Mutating a minibinder against a Mesorhizobium DUF982 protein

A phenylalanine on a short loop between two helices marks the site on our target, a DUF982 domain-containing protein from an unclassified Mesorhizobium.

The target sequence: MDHAHAISLVTMARHAWLNGFPITADVYMRQALRCANRLRDGRYKRQIFVIRNKMRPRVAAALSPSPVGV

The starting binder, 91 residues long: MSKRELAKRLAREFRKIAGEYGKDYSSFSEEEIEDMLDEIFEKLKKMIKSLKKKYGKKYEKILKKVLSPEDYEEFLLALMAEALIEILKSS

Backbone model:
């Protein structure tokens, strides 16, 4: 598994996110993080972590029965 | 794989995802998920079609080549969990 695979997973996460599938996007980012850990690429791992943190409010809202800001 | 077994796996994955965000769906039974599987599959088909339409064959190649069988199952279960929550919110 290499950096191209991790980039592909992040790309798939972006595609899922833009299609309104935030839960799916988060799972792809988790997989990308596993890949970055195996590559021991700390900078890329940190970038993935930042992206996931920005995604968390929307993923949390998607998992809740009470929509926020309707 | 049987509908019953799939419902068990989907319940496990859904609770894992929800638990990561502190959401408790333990009262939502495997039997309820099993009863919803046909509707989940219909939503899943539409979701996959939308992704394929926008992102093409590269998307399928990445799924099959990059992901281990376990990661591929996790991917499919994630889409089904997303479909499940959409059904719950629309009812």
């Amino acid at each position: 598994m290499d950096h191209a695979h991790a980039i592909s997973l992040v790309t798939m996460a972006r595609h899922a996110w833009l299609n309104g599938f935030p839960i799916t996007a988060d799972v792809y980012m988790r997989q990308a993080l596993r890949c970055a850990n195996r590559l021991r690429d700390g900078r890329y791992k940190r970038q993935i972590f930042v992206i996931r943190n920005k995604m968390r409010p929307r993923v949390a809202a998607a998992l809740s029965p009470s929509p926020v800001g309707v | 794989m049987s509908k019953r077994e799939l419902a068990k796996r989907l319940a496990r994955e859904f609770r894992k995802i929800a638990g990561e965000y502190g959401k408790d769906y333990s009262s939502f039974s495997e039997e309820e998920i099993e009863d919803m599987l046909d509707e989940i599959f219909e939503k899943l088909k539409k979701m996959i079609k939308s992704l394929k339409k926008k992102y093409g064959k590269k998307y399928e190649k990445i799924l099959k080549k990059v992901l281990s069988p376990e990661d591929y199952e996790e991917f499919l279960l994630a889409l089904m969990a997303e479909a499940l929550i959409e059904i719950l919110k629309s009812s």

Every structure and binding outcome here comes from computation, and none has been measured. Mutations are always in the binder, and each variant is compared with the baseline, the best design so far.

How does a variant with phenylalanine in place of Ala18, tyrosine in place of Ile62 and methionine in place of Val66 stack up against the baseline? Far behind in predicted binding. In the baseline, Ile62 and Val66 of helix 3 lie against the target's His5, Ser8, Leu9 and Met12. Larger side chains may crowd that surface, but the variant yields no reliable complex to inspect.

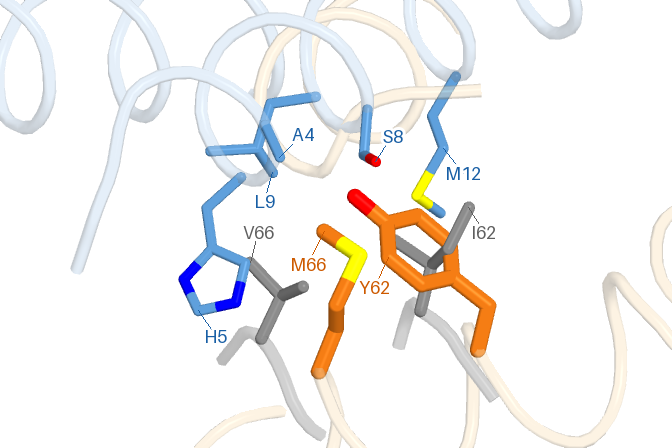
Methionine in place of Val66 and tyrosine in place of Ile62 near target Leu9 and Met12, with old side chains gray, new ones orange and target residues blue. Here and below, any dashes link polar atoms that lie close in one sampled model; a bond that most other predictions lack is treated as absent in the text.

Should we expect threonine in place of Ile17, arginine in place of Tyr21 and phenylalanine in place of Tyr59 to leave binding intact? No, expect a large change for the worse. Ile17 and Tyr21 of helix 1 cover hydrophobic target residues including Ile23, Val59 and Leu63, which polar replacements probably suit poorly. No dependable pose emerges to confirm this.

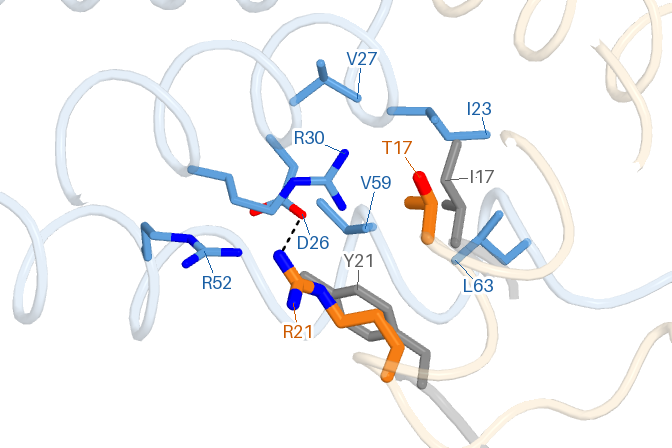
Arginine in place of Tyr21 and threonine in place of Ile17, near target Asp26 and Leu63.

Can histidine in place of Tyr59, methionine in place of Phe75 and phenylalanine in place of Glu82 be regarded as beneficial? No, they are predicted to be detrimental. Glu82, on helix 4, hydrogen-bonds to the backbone of target Ile23 and Thr24 and to the Thr24 hydroxyl. The variant's placement is uncertain, but a phenyl ring cannot supply those bonds.

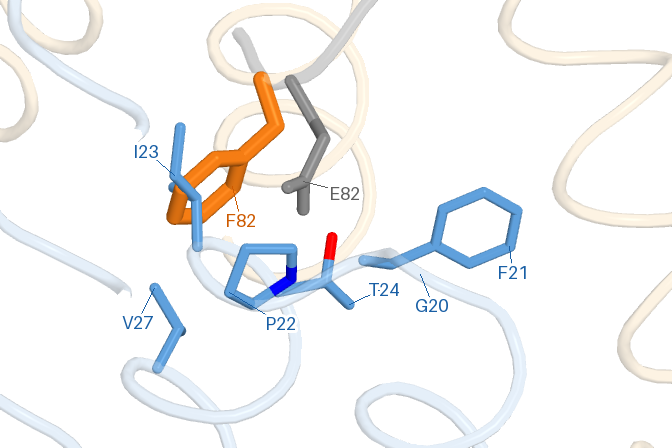
Phenylalanine in place of Glu82, overlaid on the baseline pose near target Ile23 and Thr24.

Would one anticipate weaker binding with leucine in place of Tyr59, histidine in place of Glu82 and glutamate in place of Ile85? Yes, weaker binding is predicted. The carboxylate at binder position 82 disappears again, and a charge arrives where Ile85 meets target Leu63. Without a trustworthy pose, either explanation is an inference.

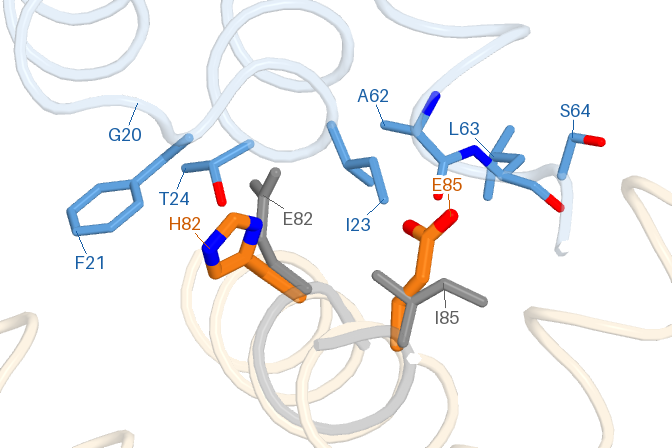
Histidine in place of Glu82 and glutamate in place of Ile85, overlaid near target Thr24 and Leu63.

How does a variant with histidine in place of Ile62, threonine in place of Ala78 and methionine in place of Glu82 compare? It is computed to fall far behind. Its position is unresolved, though threonine may crowd target Val27, and methionine lacks glutamate's hydrogen-bonding oxygens.

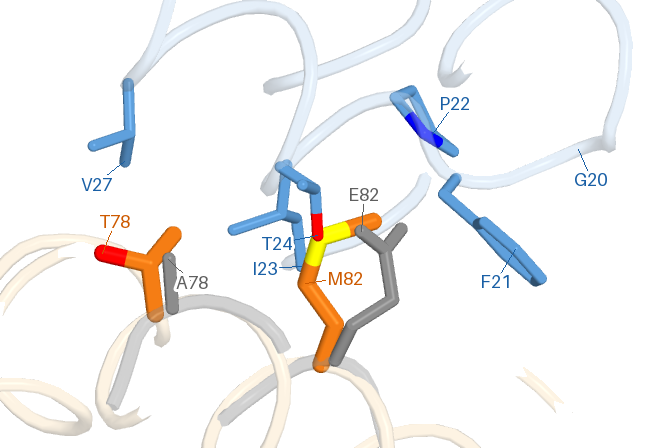
Methionine in place of Glu82 and threonine in place of Ala78, overlaid near target Thr24 and Val27.

Should glutamate in place of Lys23, phenylalanine in place of Tyr55 and isoleucine in place of Val66 leave binding unchanged? No, predicted binding becomes much worse. Binder loop residues Lys23 and Tyr55 rest on target Leu63 and His15 respectively. The charge reversal is the most drastic mutation, but there is no credible complex to explain the loss.

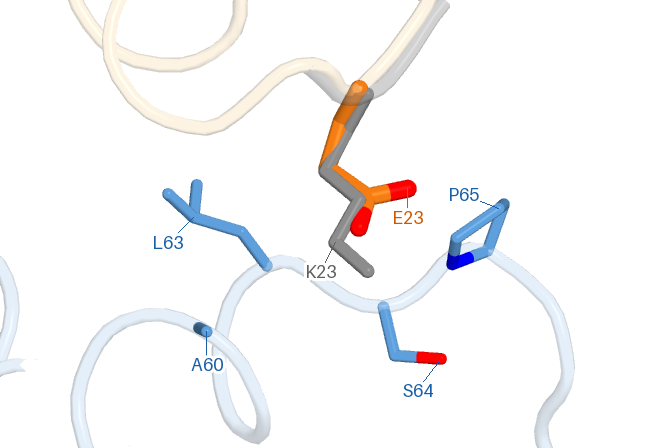
Glutamate in place of Lys23, near target Leu63 and Ser64.

Is it beneficial to put glutamate in place of Tyr21, proline in place of Lys23 and leucine in place of Tyr59? No, it is predicted to be strongly detrimental. Binder Tyr21 hydrogen-bonds to target Asp26 and nestles among Arg56, Val59, Ala60 and Leu63. Glutamate gives up the ring and may repel that aspartate, although the new arrangement is uncertain.

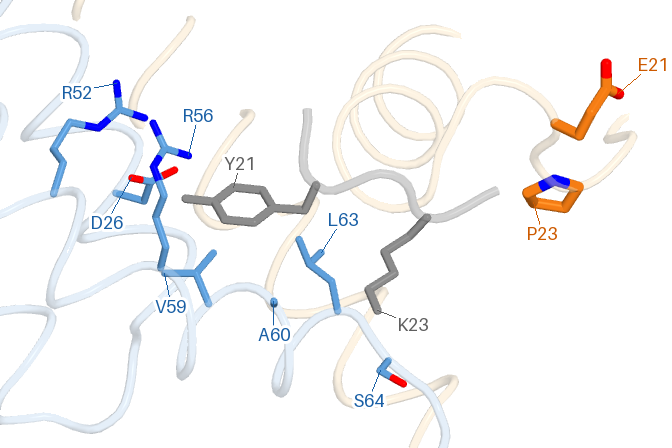
Glutamate in place of Tyr21 and proline in place of Lys23, overlaid near target Asp26 and Leu63.

Would one anticipate poorer binding with tryptophan in place of Phe14, phenylalanine in place of Tyr59 and aspartate in place of Glu82? Yes, much poorer binding is expected. Aspartate keeps the charge but is one carbon shorter, perhaps too short to reach the target backbone. No reliable pose separates that effect from the other two.

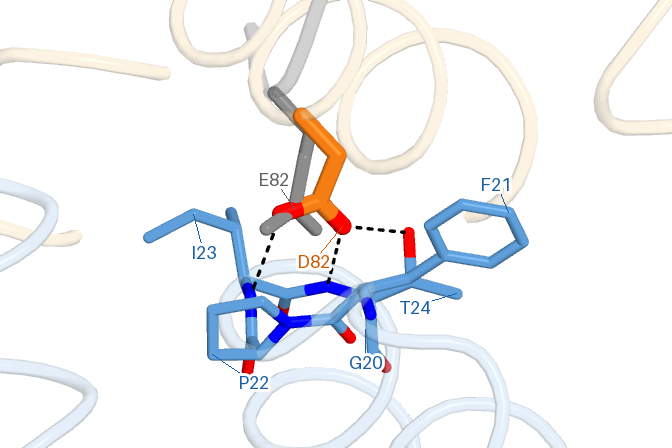
Aspartate in place of Glu82, near target Ile23 and Thr24.

Where does a variant with glutamine in place of Tyr25, isoleucine in place of Asp71 and aspartate in place of Glu82 stand? Far behind, by prediction. Besides shortening Glu82, it removes the binder groups that hydrogen-bond to the target's Leu63 backbone and pair with its Arg34. Any of these could matter, as no convincing complex emerges.

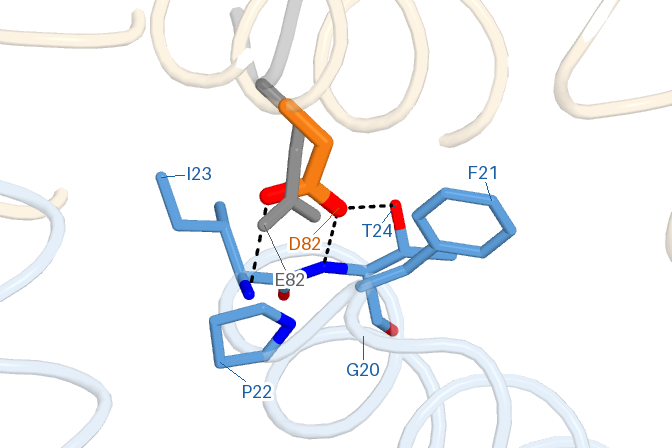
Aspartate in place of Glu82, beside target Phe21, Ile23 and Thr24.

Should we expect methionine in place of Gly56, glutamate in place of Asp71 and isoleucine in place of Leu79 to leave binding intact? No, expect a change for the better. Binder Glu71 gives up the salt bridge to target Arg34 but hydrogen-bonds to target His5 and lies against Gln31, keeping its backbone bond there. Binder Met56 makes no lasting contact and Ile79 only grazes target Thr24, so glutamate's longer reach is a plausible, unproven cause. All three mutations enter the baseline.

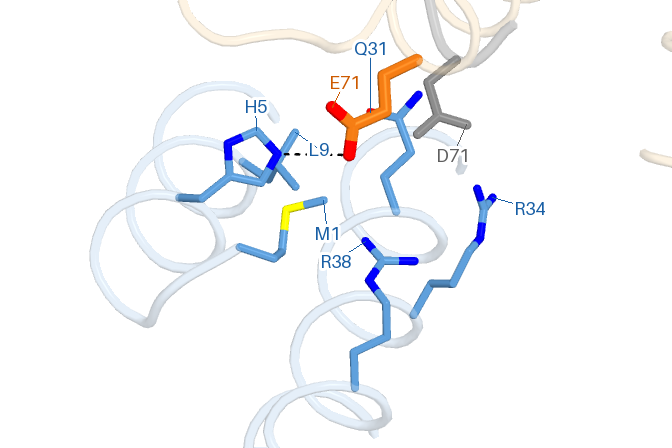
Glutamate in place of Asp71, near target His5, Gln31 and Arg34.

Can glutamate in place of Lys23, alanine in place of Tyr59 and lysine in place of Glu86 be counted as beneficial? No, they are modelled as highly detrimental. The binder loses the hydrogen bond from Lys23 to target Ser64, the contact of Tyr59 with target Met12, and a salt bridge to target Arg30. Its new Lys86 reaches target Gly20 and Phe21, apparently without compensating.

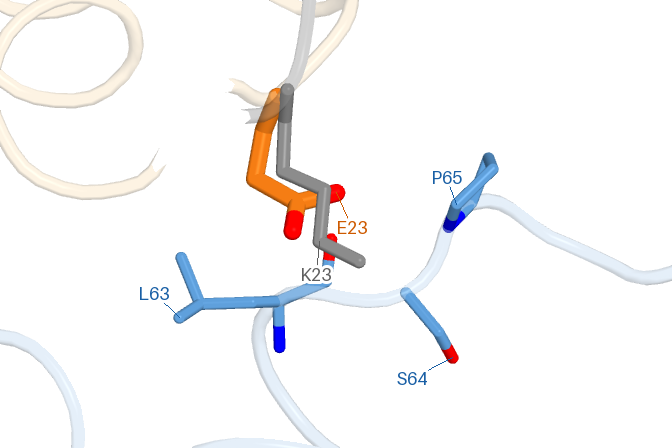
Glutamate in place of Lys23 near target Ser64, with the old binder overlaid on the new pose.

Would one anticipate weaker binding with leucine in place of Ala11, glutamate in place of Lys23 and tyrosine in place of Lys52? Yes, far weaker binding is predicted. Of the three original residues, only Lys23 steadily touches the target. The pose is unresolved, but this charge reversal again accompanies a large loss, which makes it a suspect.

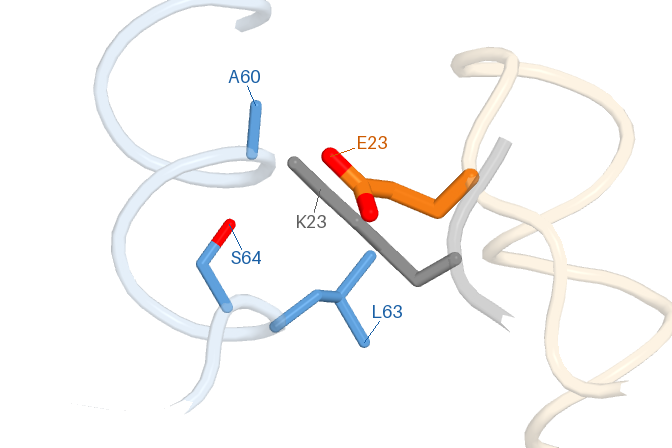
Glutamate in place of Lys23, near target Ala60, Leu63 and Ser64.

How does a variant with glutamate in place of Leu51, phenylalanine in place of Tyr55 and alanine in place of Ile79 stack up? Behind the baseline in predicted binding. Leu51 of helix 2 fits against target His15, Asn19 and Phe21, whereas glutamate merely brushes Asn19. Binder position 55 also loses target His15. This aromatic patch seems to prefer a hydrophobic partner.

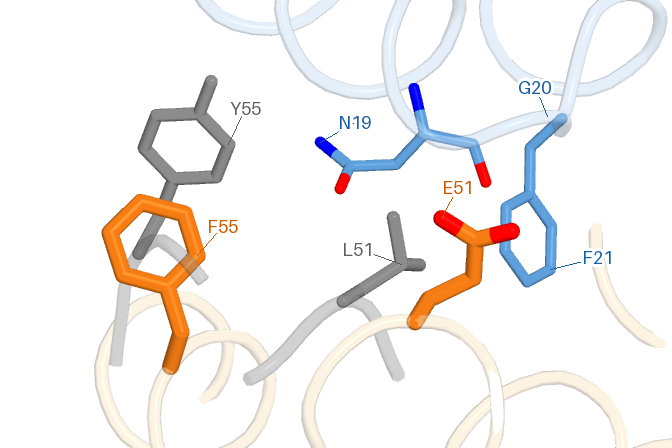
Glutamate in place of Leu51 and phenylalanine in place of Tyr55 near target Asn19 and Phe21, with the old binder overlaid.

Should glutamate in place of Lys16, glutamate in place of Leu51 and lysine in place of Glu82 leave binding intact? No, computed binding worsens greatly. Replacing binder Lys16 could ease repulsion from target Arg30, but Lys82 cannot accept hydrogen bonds from the target backbone, and the leucine against target Phe21 is gone. The modelled complex is too uncertain to weigh these effects.

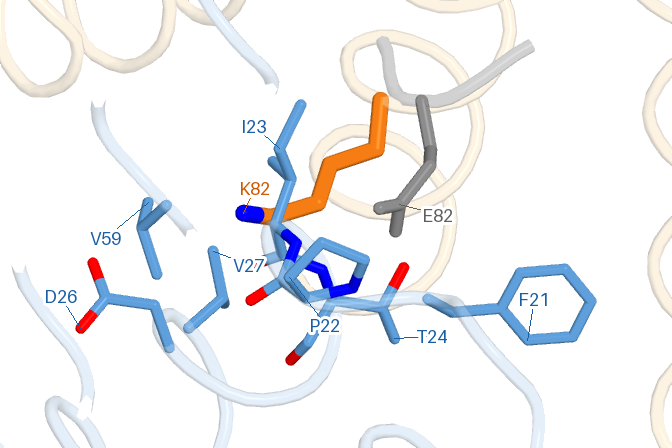
Lysine in place of Glu82, overlaid on the baseline pose near target Phe21, Ile23 and Thr24.

Can leucine in place of Glu70, arginine in place of Glu71 and tyrosine in place of Phe75 be regarded as beneficial? No, they are predicted to be very detrimental. Binder Leu70 and Tyr75 both gain contact with target Met12, but Arg71 lets go of target His5 and Gln31. Repulsion from nearby target Arg34 may contribute.

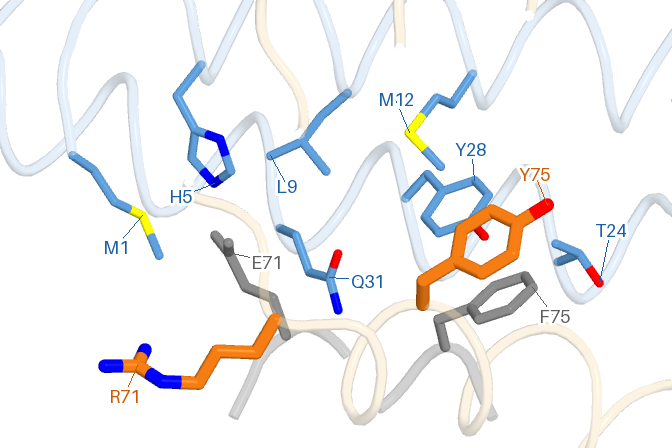
Tyrosine in place of Phe75 and arginine in place of Glu71, near target His5, Met12, Tyr28 and Gln31.

Would one anticipate weaker binding with tyrosine in place of Lys52, serine in place of Tyr55 and alanine in place of Tyr59? No, far better binding is predicted. Where the lysine made no lasting contact, Tyr52 of binder helix 2 rests on target His15 and hydrogen-bonds to target Tyr28. Binder positions 55 and 59 both withdraw from His15, and helix 3 loses contacts with target Met12. The smaller residues plausibly clear room for the new ring. Tyr52 and Ala59 each appear in an earlier losing variant, alongside glutamate in place of Lys23, so they may need each other or may be masked by that charge reversal. All three mutations enter the baseline.

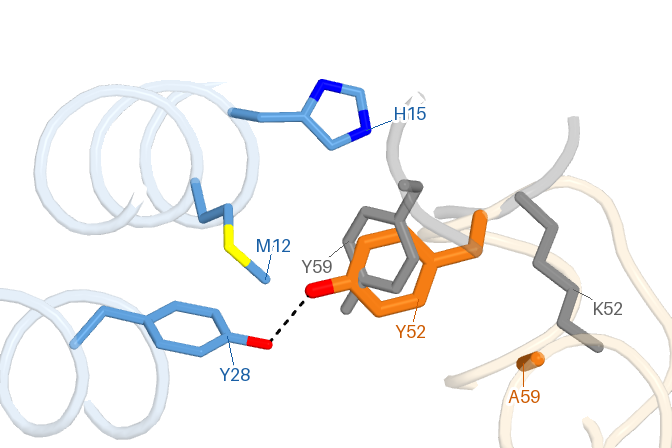
Tyrosine in place of Lys52 and alanine in place of Tyr59, near target Met12, His15 and Tyr28.

This last variant is the best overall, predicted to bind far better than the starting binder, and its interface is modelled with confidence. It carries Tyr52, Ser55, Met56, Ala59, Glu71 and Ile79.

The final binder: MSKRELAKRLAREFRKIAGEYGKDYSSFSEEEIEDMLDEIFEKLKKMIKSLYKKSMKKAEKILKKVLSPEEYEEFLLAIMAEALIEILKSS

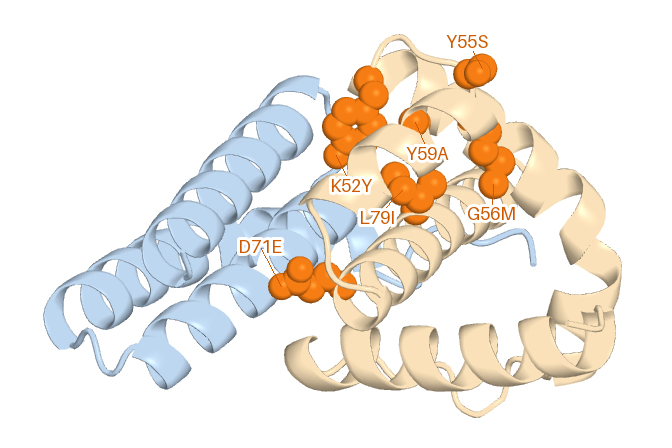
The whole final complex, with the target pale blue, the binder pale orange and the side chains that differ from the start as orange spheres.

What, then, does this target want from a binder? Since no mutation is tested alone, each preference is an inference. The predictions favor glutamate at binder position 82 to hydrogen-bond with target Ile23 and Thr24, and another at 71 to reach target His5 and Gln31. They favor covering the hydrophobic surface around target Leu63 with binder Ile17, Tyr21 and Ile85, with Lys23 kept alongside. Against target Phe21, His15 and Tyr28, they favor binder Leu51 and Tyr52, together with small side chains at 55 and 59. They disfavor every tested variant that replaces binder Glu82, even with aspartate, as well as those that put a charge at binder positions 21, 51 or 85 or reverse the charge at 23 or 71.